Client: My target is release factor glutamine methyltransferase from Pseudomonadota: MTRPEQSVDPVQTQQFRQLIAQRKQGHPVAHLTGQRGFWTLDLQVTPATLIPRPDTELLVELTLSKLKSGMSIADLGTGSGAIALALASERQDVQVIATDISAQALITAKLNAFQNQLQQVSFIRGQWLAAFAARSLDLIVSNPPYIEDTDPHLGQGDLRFEPRTALASGADGLDDLRVIVSQAAQVLRPGGWLLTEHGYLQSAAVQALFASSGFIEISAHQDFGGRDRVVMAQLPL

My starting binder is this nanobody: QVQLVESGGGLVQAGGSLRLSCAASGFTSGYYILYWYRQAPGKEREWVAAIIVADGWTEYADSVKGRFTISRDNAKNTVYLQMNSLKPEDTAVYYCYVFRGREYWGQGTQVTVSA

This is the structural model for those sequences.
Amino acid sequence: MTRPEQSVDPVQTQQFRQLIAQRKQGHPVAHLTGQRGFWTLDLQVTPATLIPRPDTELLVELTLSKLKSGMSIADLGTGSGAIALALASERQDVQVIATDISAQALITAKLNAFQNQLQQVSFIRGQWLAAFAARSLDLIVSNPPYIEDTDPHLGQGDLRFEPRTALASGADGLDDLRVIVSQAAQVLRPGGWLLTEHGYLQSAAVQALFASSGFIEISAHQDFGGRDRVVMAQLPL
Amino acid sequence: QVQLVESGGGLVQAGGSLRLSCAASGFTSGYYILYWYRQAPGKEREWVAAIIVADGWTEYADSVKGRFTISRDNAKNTVYLQMNSLKPEDTAVYYCYVFRGREYWGQGTQVTVSA
């Protein structure tokens, strides 16, 4: 028994060869396909944004466990919109605000919201929490840059093709986390939550940042691979 | 197959205006972002403006915000860049660009702004 030969479109064949050549050069698979699954969503990705990581779904799970109806929440450094859109897809009774300093990231996130029918998410261009009034948010979540500027991994693998500003954060990798934690202490309502992703060696330092800014109930959480990944904490009532 | 063709470049005096066009063909839906980039002599390509073709949502680089307007006419499969209050530092080759699994660049159109 034989299978009939399928015709091969010359345009599709050329496109396939070009993808193989780009993958041999180390281009990320998500860039070659133009999309990445995250949570329950299919997100378009571009070189202008970080490609969503599976480990970041821990941040979504932990955030969902703290949400209550009527909360106003912010996703800082939203990139492709991965965290904000995942949260909005699960909780239509929460006001989700997504921010990024990169206009190119925001238009990507807006496209993803449109594509996934999540247009209720608000998008604001801004640096971290600078545009938010004191005591205006119930929860803040962020996967910010946390890699050290001189980390040699920035020149390796898929990271070579992602924006440096989405990855690196100063000499010790903590510049953006310092700003976020300090600003969150002013912007959160009493009893409000802050959750941040961080590098696997940074948990103790990040917990110290939270404590020095007046947060309580500080806890560290590990990803699927058993590495420290998320710190979350609450402002006092 | 995706093709992007720019037109409308030229020489203009500072303070003047030009409108660039990008004819975009080979797309089956408006669920994509069309970008304008520019490259001045001796400099890296830089982003200028972007539009979601389906719904018309726009973003601009800070250096052009308030002077440039990106728009679309989906009946003509064309995206426009209206450039007002032009400055000599706007002198560059302007490209339209789409990322959709791979990069699609137009050939570019020269804009020259004289003092």

Where does it sit?

Consultant: Mainly on the target helix running from A103 to Q115, with hydrophobic I107, L111 and F114 at the heart of the site. Numbering is sequential along each chain, with no antibody scheme. Every structure and outcome here is predicted by a model, not measured.

Client: If A50T/F99M goes into the binder, is the complex more or less stable?

Consultant: Far less stable, as predicted. Binder A50 rests on target I107, and binder F99 on target H31, T46 and P47. The mutant has no reliable placement, and either substitution could be responsible.

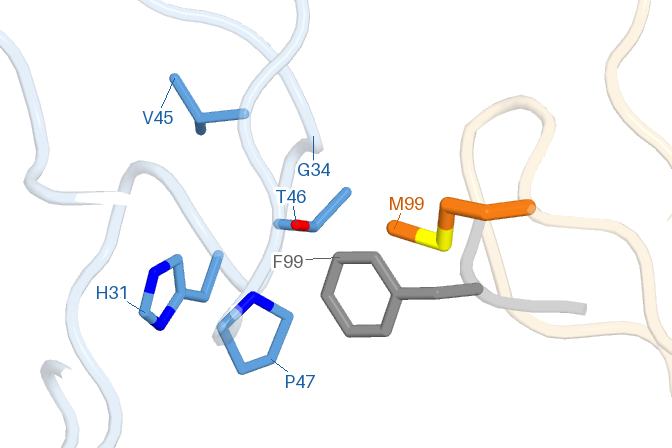
F99M near target H31, T46 and P47, with the old side chain gray, the new one orange and target residues blue. Only one of the repeated predictions is pictured each time, with dashes for its possible hydrogen bonds; a bond that most other predictions lack is treated as absent in the text.

Client: Could Y35W boost affinity?

Consultant: Yes, a boost is predicted. Binder Y35, in CDR1, only grazes target T46, Q104 and T108, whereas tryptophan settles against Q104 and I107. Its larger ring probably fills spare room beside the helix. This becomes the running best.

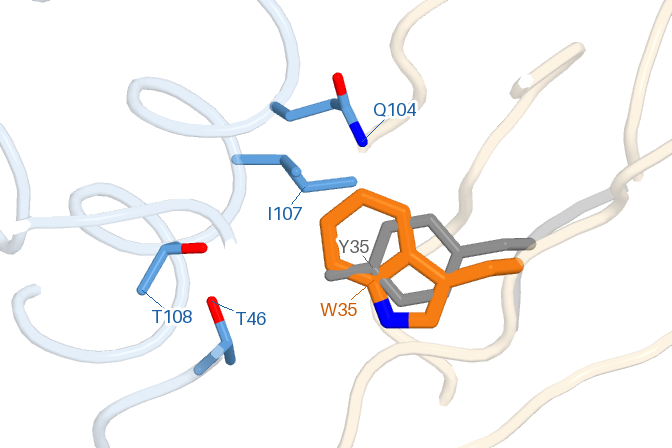
Y35W near target T46, Q104, I107 and T108.

Client: Is I52F predicted to strengthen or weaken binding?

Consultant: To weaken it greatly. Binder I52, in CDR2, lies against target I107, K110 and L111. Phenylalanine keeps these and reaches F114, but hydrogen bonds to target Q44 and Q18 disappear, and binder K65 nears the similarly positive target R125. The bulk may shift the whole binder.

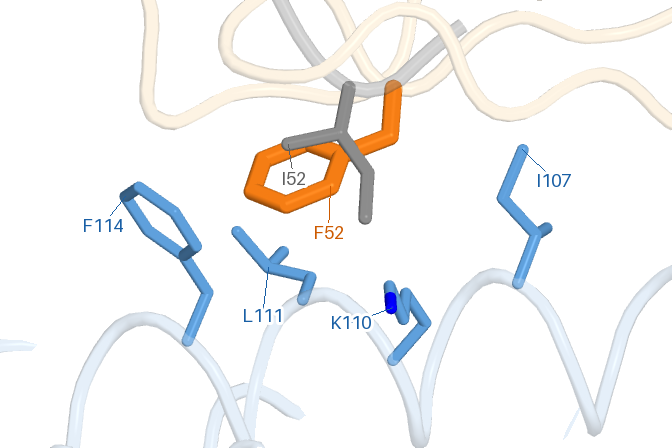
I52F near target I107, K110, L111 and F114.

Client: Does Y31E make this a better binder?

Consultant: No, it is predicted to be about the same, so Y31 stays. Both side chains lean on target F114 and Q115, while a backbone hydrogen bond moves from target Q44 to Q115. The ring seems dispensable.

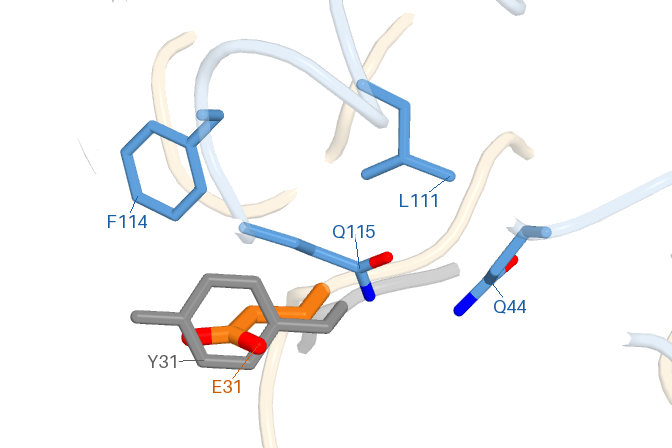
Y31E near target Q44, F114 and Q115.

Client: Would swapping the running best for the Y32S mutant improve our hit?

Consultant: No, it is a predicted setback. Tyrosine and serine both merely brush target L111, so the contacts don't explain it.

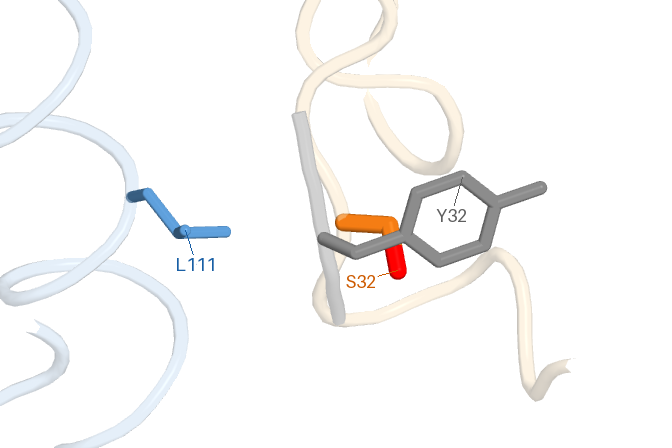
Y32S near target L111.

Client: What is the expected outcome of I52S?

Consultant: Diminished binding is expected. Serine keeps target I107 but loses K110 and L111, and is probably too small and polar to cover that patch. Binder Y31 picks up L111, while binder K65 again approaches target R125.

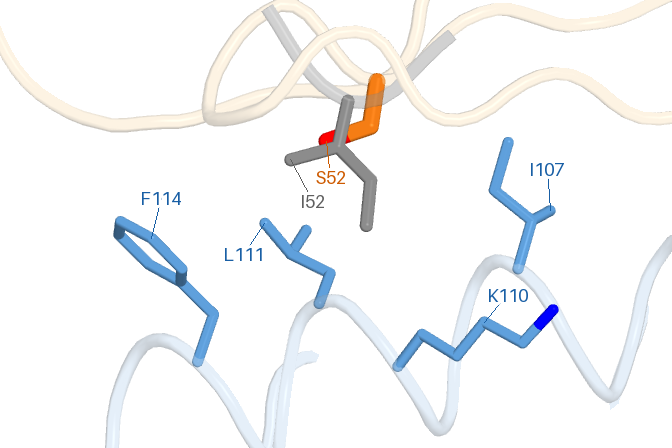
I52S near target I107, K110 and L111.

Client: With Y32F/A50M, would the complex be more or less stable?

Consultant: Much less stable, in the model. Binder Y32 skims target L111 and binder A50 meets target I107, but the mutant finds no convincing fit. Methionine may crowd the helix, though the substitutions aren't separated here.

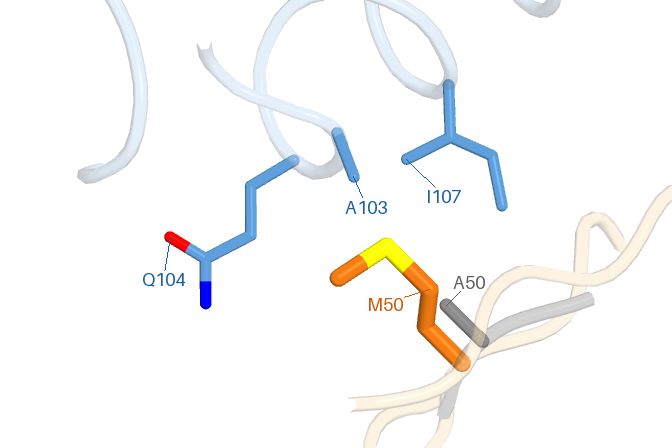
A50M near target A103, Q104 and I107.

Client: Could Y32D boost affinity?

Consultant: No, predicted binding drops. Aspartate engages target L111 more than tyrosine does and hydrogen-bonds to target Q115. However, binder Y31 loses its backbone bond to target Q44 and its contact with F114. The local gain may come at the neighbour's expense.

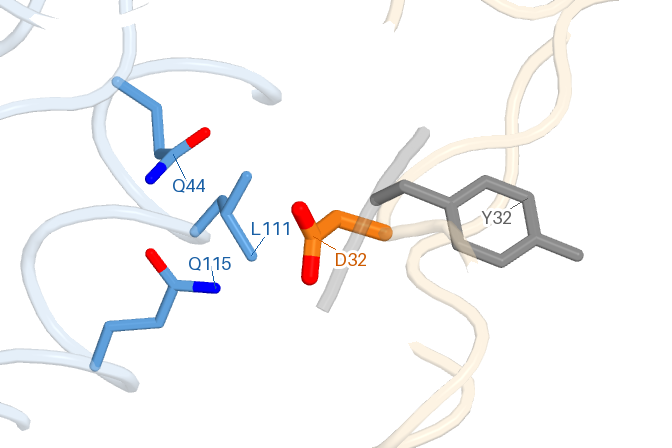
Y32D near target Q44, L111 and Q115.

Client: Is Y97L predicted to strengthen or weaken binding?

Consultant: Neither; predicted binding stays about level, and Y97 is kept. This CDR3 tyrosine hardly reaches target P47, and leucine makes no lasting contact, so little seems at stake.

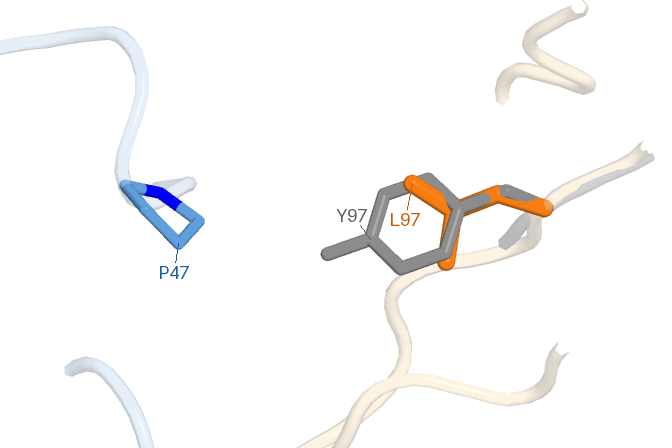
Y97L near target P47.

Client: Does Y31F/I52W make a better binder?

Consultant: No, a far worse one by prediction. With no dependable placement, I can't say what becomes of the old contacts, from target Q44 to the helix. Since phenylalanine alone fares badly at binder position 52, the still larger tryptophan is my suspect, though it isn't isolated.

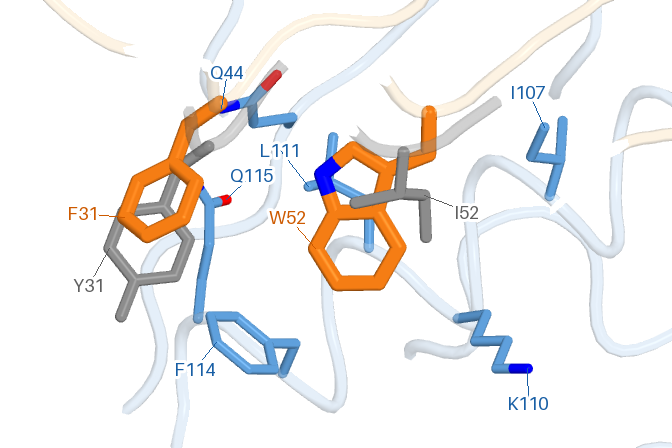
Y31F/I52W near target Q44, I107, K110, L111, F114 and Q115.

Client: Would moving to the A50L mutant improve our hit?

Consultant: No, it is a large predicted setback. Alanine's methyl group sits against target I107, and with leucine no credible complex emerges. Leucine is hydrophobic too, so lack of room is the likely problem.

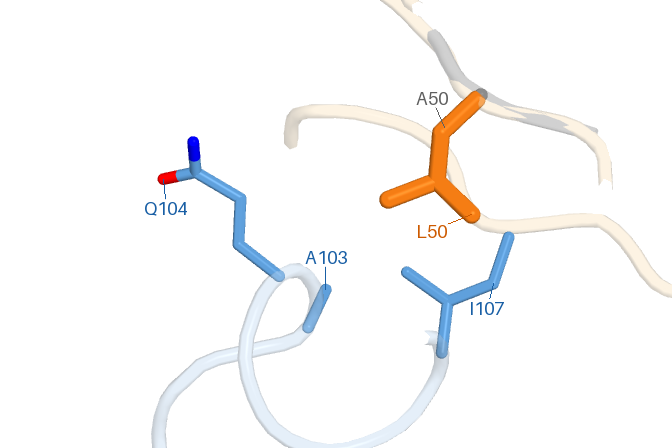
A50L, laid onto the earlier design's pose, near target A103, Q104 and I107.

Client: What should we expect from A54V/D55N?

Consultant: Improved binding is expected, and both join Y35W in the running best. These CDR2 positions touch target F114 before and after. Valine offers its ring more hydrophobic surface and asparagine removes a charge beside it; either or both might help. The gain comes despite binder R102 losing its hydrogen bond to target Q18.

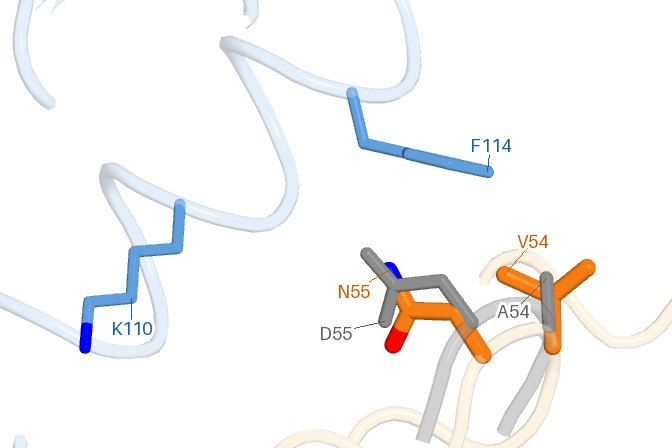
A54V/D55N near target K110 and F114.

Client: If I33Y goes in, is the complex more or less stable?

Consultant: Far less stable, as computed. Binder I33 nestles among target I107, T108 and L111, while the mutant can't be placed with confidence. A long aromatic side chain probably overfills that space.

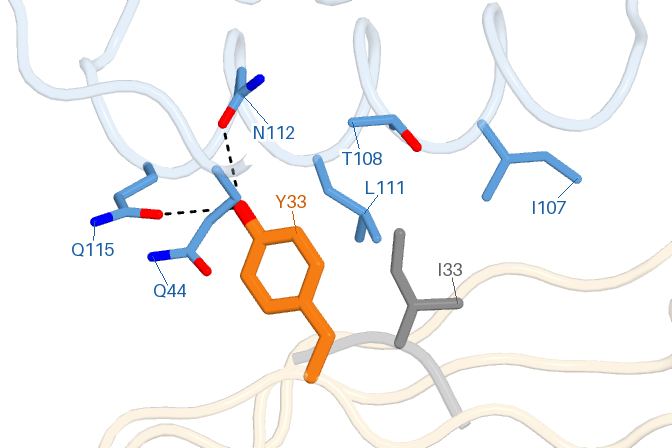
I33Y near target I107, T108 and L111.

Client: Could R102Y boost affinity?

Consultant: Yes, modelled binding improves, and the running best takes it up. Binder R102, in CDR3, by now only skims target H31. Tyrosine both hydrogen-bonds to target Q18 and lies against it. A rigid ring with a polar tip may suit that glutamine better than flexible arginine does.

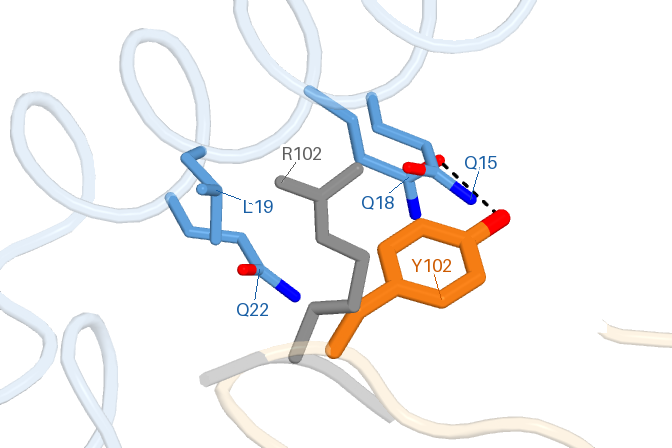
R102Y near target Q15, Q18, L19 and Q22.

Client: Should I51V strengthen or weaken binding?

Consultant: Neither; the prediction is about the same, so I51 stays. Both residues scarcely touch target I107, so trimming one carbon probably matters little.

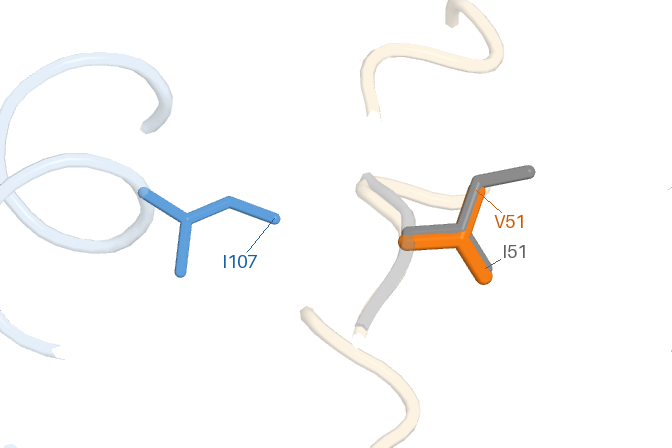
I51V near target I107.

Client: Does Y32G make it a better binder?

Consultant: No, it is predicted to be much worse. Contact with target L111 stays marginal, but binder Y31 loses its hold on target Q44, F114 and Q115. Given serine and aspartate as well, I infer that Y32 supports the shape of CDR1, which flexible glycine does least well.

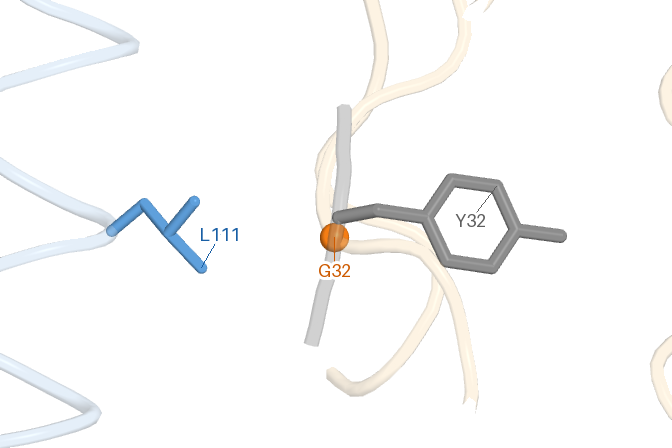
Y32G near target L111.

Client: Would trading the running best for Y31P/I52N improve our hit?

Consultant: No, a severe setback is predicted, with no trustworthy bound arrangement. Proline could disturb the backbone that bonds to target Q44, and asparagine puts a polar group where isoleucine covers target I107 and L111. Either could be to blame.

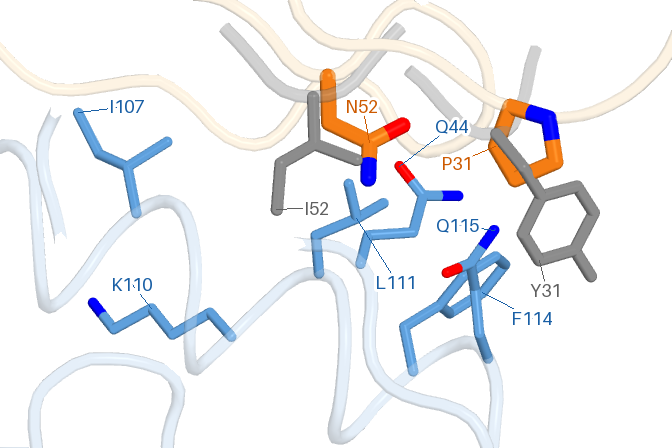
Y31P/I52N near target Q44, I107, L111 and F114.

Client: Which design is best overall?

Consultant: The one carrying Y35W/A54V/D55N/R102Y, predicted to bind far better than the start, with a confidently modelled interface: QVQLVESGGGLVQAGGSLRLSCAASGFTSGYYILWWYRQAPGKEREWVAAIIVVNGWTEYADSVKGRFTISRDNAKNTVYLQMNSLKPEDTAVYYCYVFRGYEYWGQGTQVTVSA

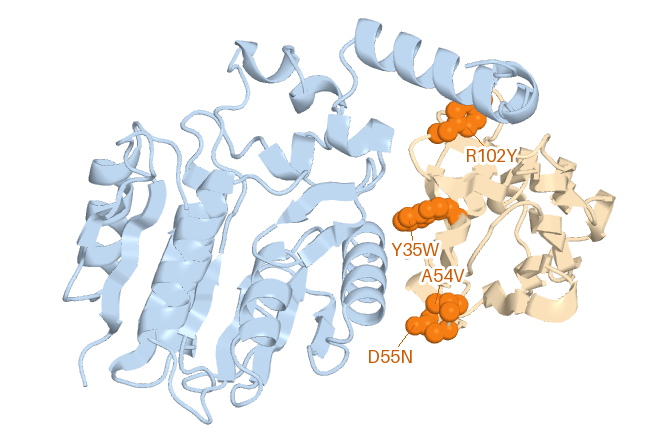
The whole final complex, with the target pale blue, the binder pale orange and side chains that differ from the start as orange spheres.

Client: So what does this target want from a binder?

Consultant: The predictions favor closely fitted hydrophobic cover around target I107 and L111: binder I33, a tiny A50, a medium-sized I52 and a broad W35. Beside target F114 they favor binder V54 and N55 as a pair, and at target Q18 a ring that can hydrogen-bond, binder Y102.

Around that core, binder F99 covers target H31 and V45 to P47. Binder Y37 hydrogen-bonds to target Q104, binder W47 and W57 flank the helix, and binder E59 and D62 form salt bridges with target K110 and R125 respectively. No mutant tests these individually.

The predictions argue against extra bulk at binder positions 33, 50 and 52, against a small polar residue at 52, and against serine, aspartate or glycine at 32. Y31E, I51V and Y97L appear tolerated without gain. A residue with little target contact, like binder Y32, can still matter, so judge each substitution by what the rest of the interface keeps.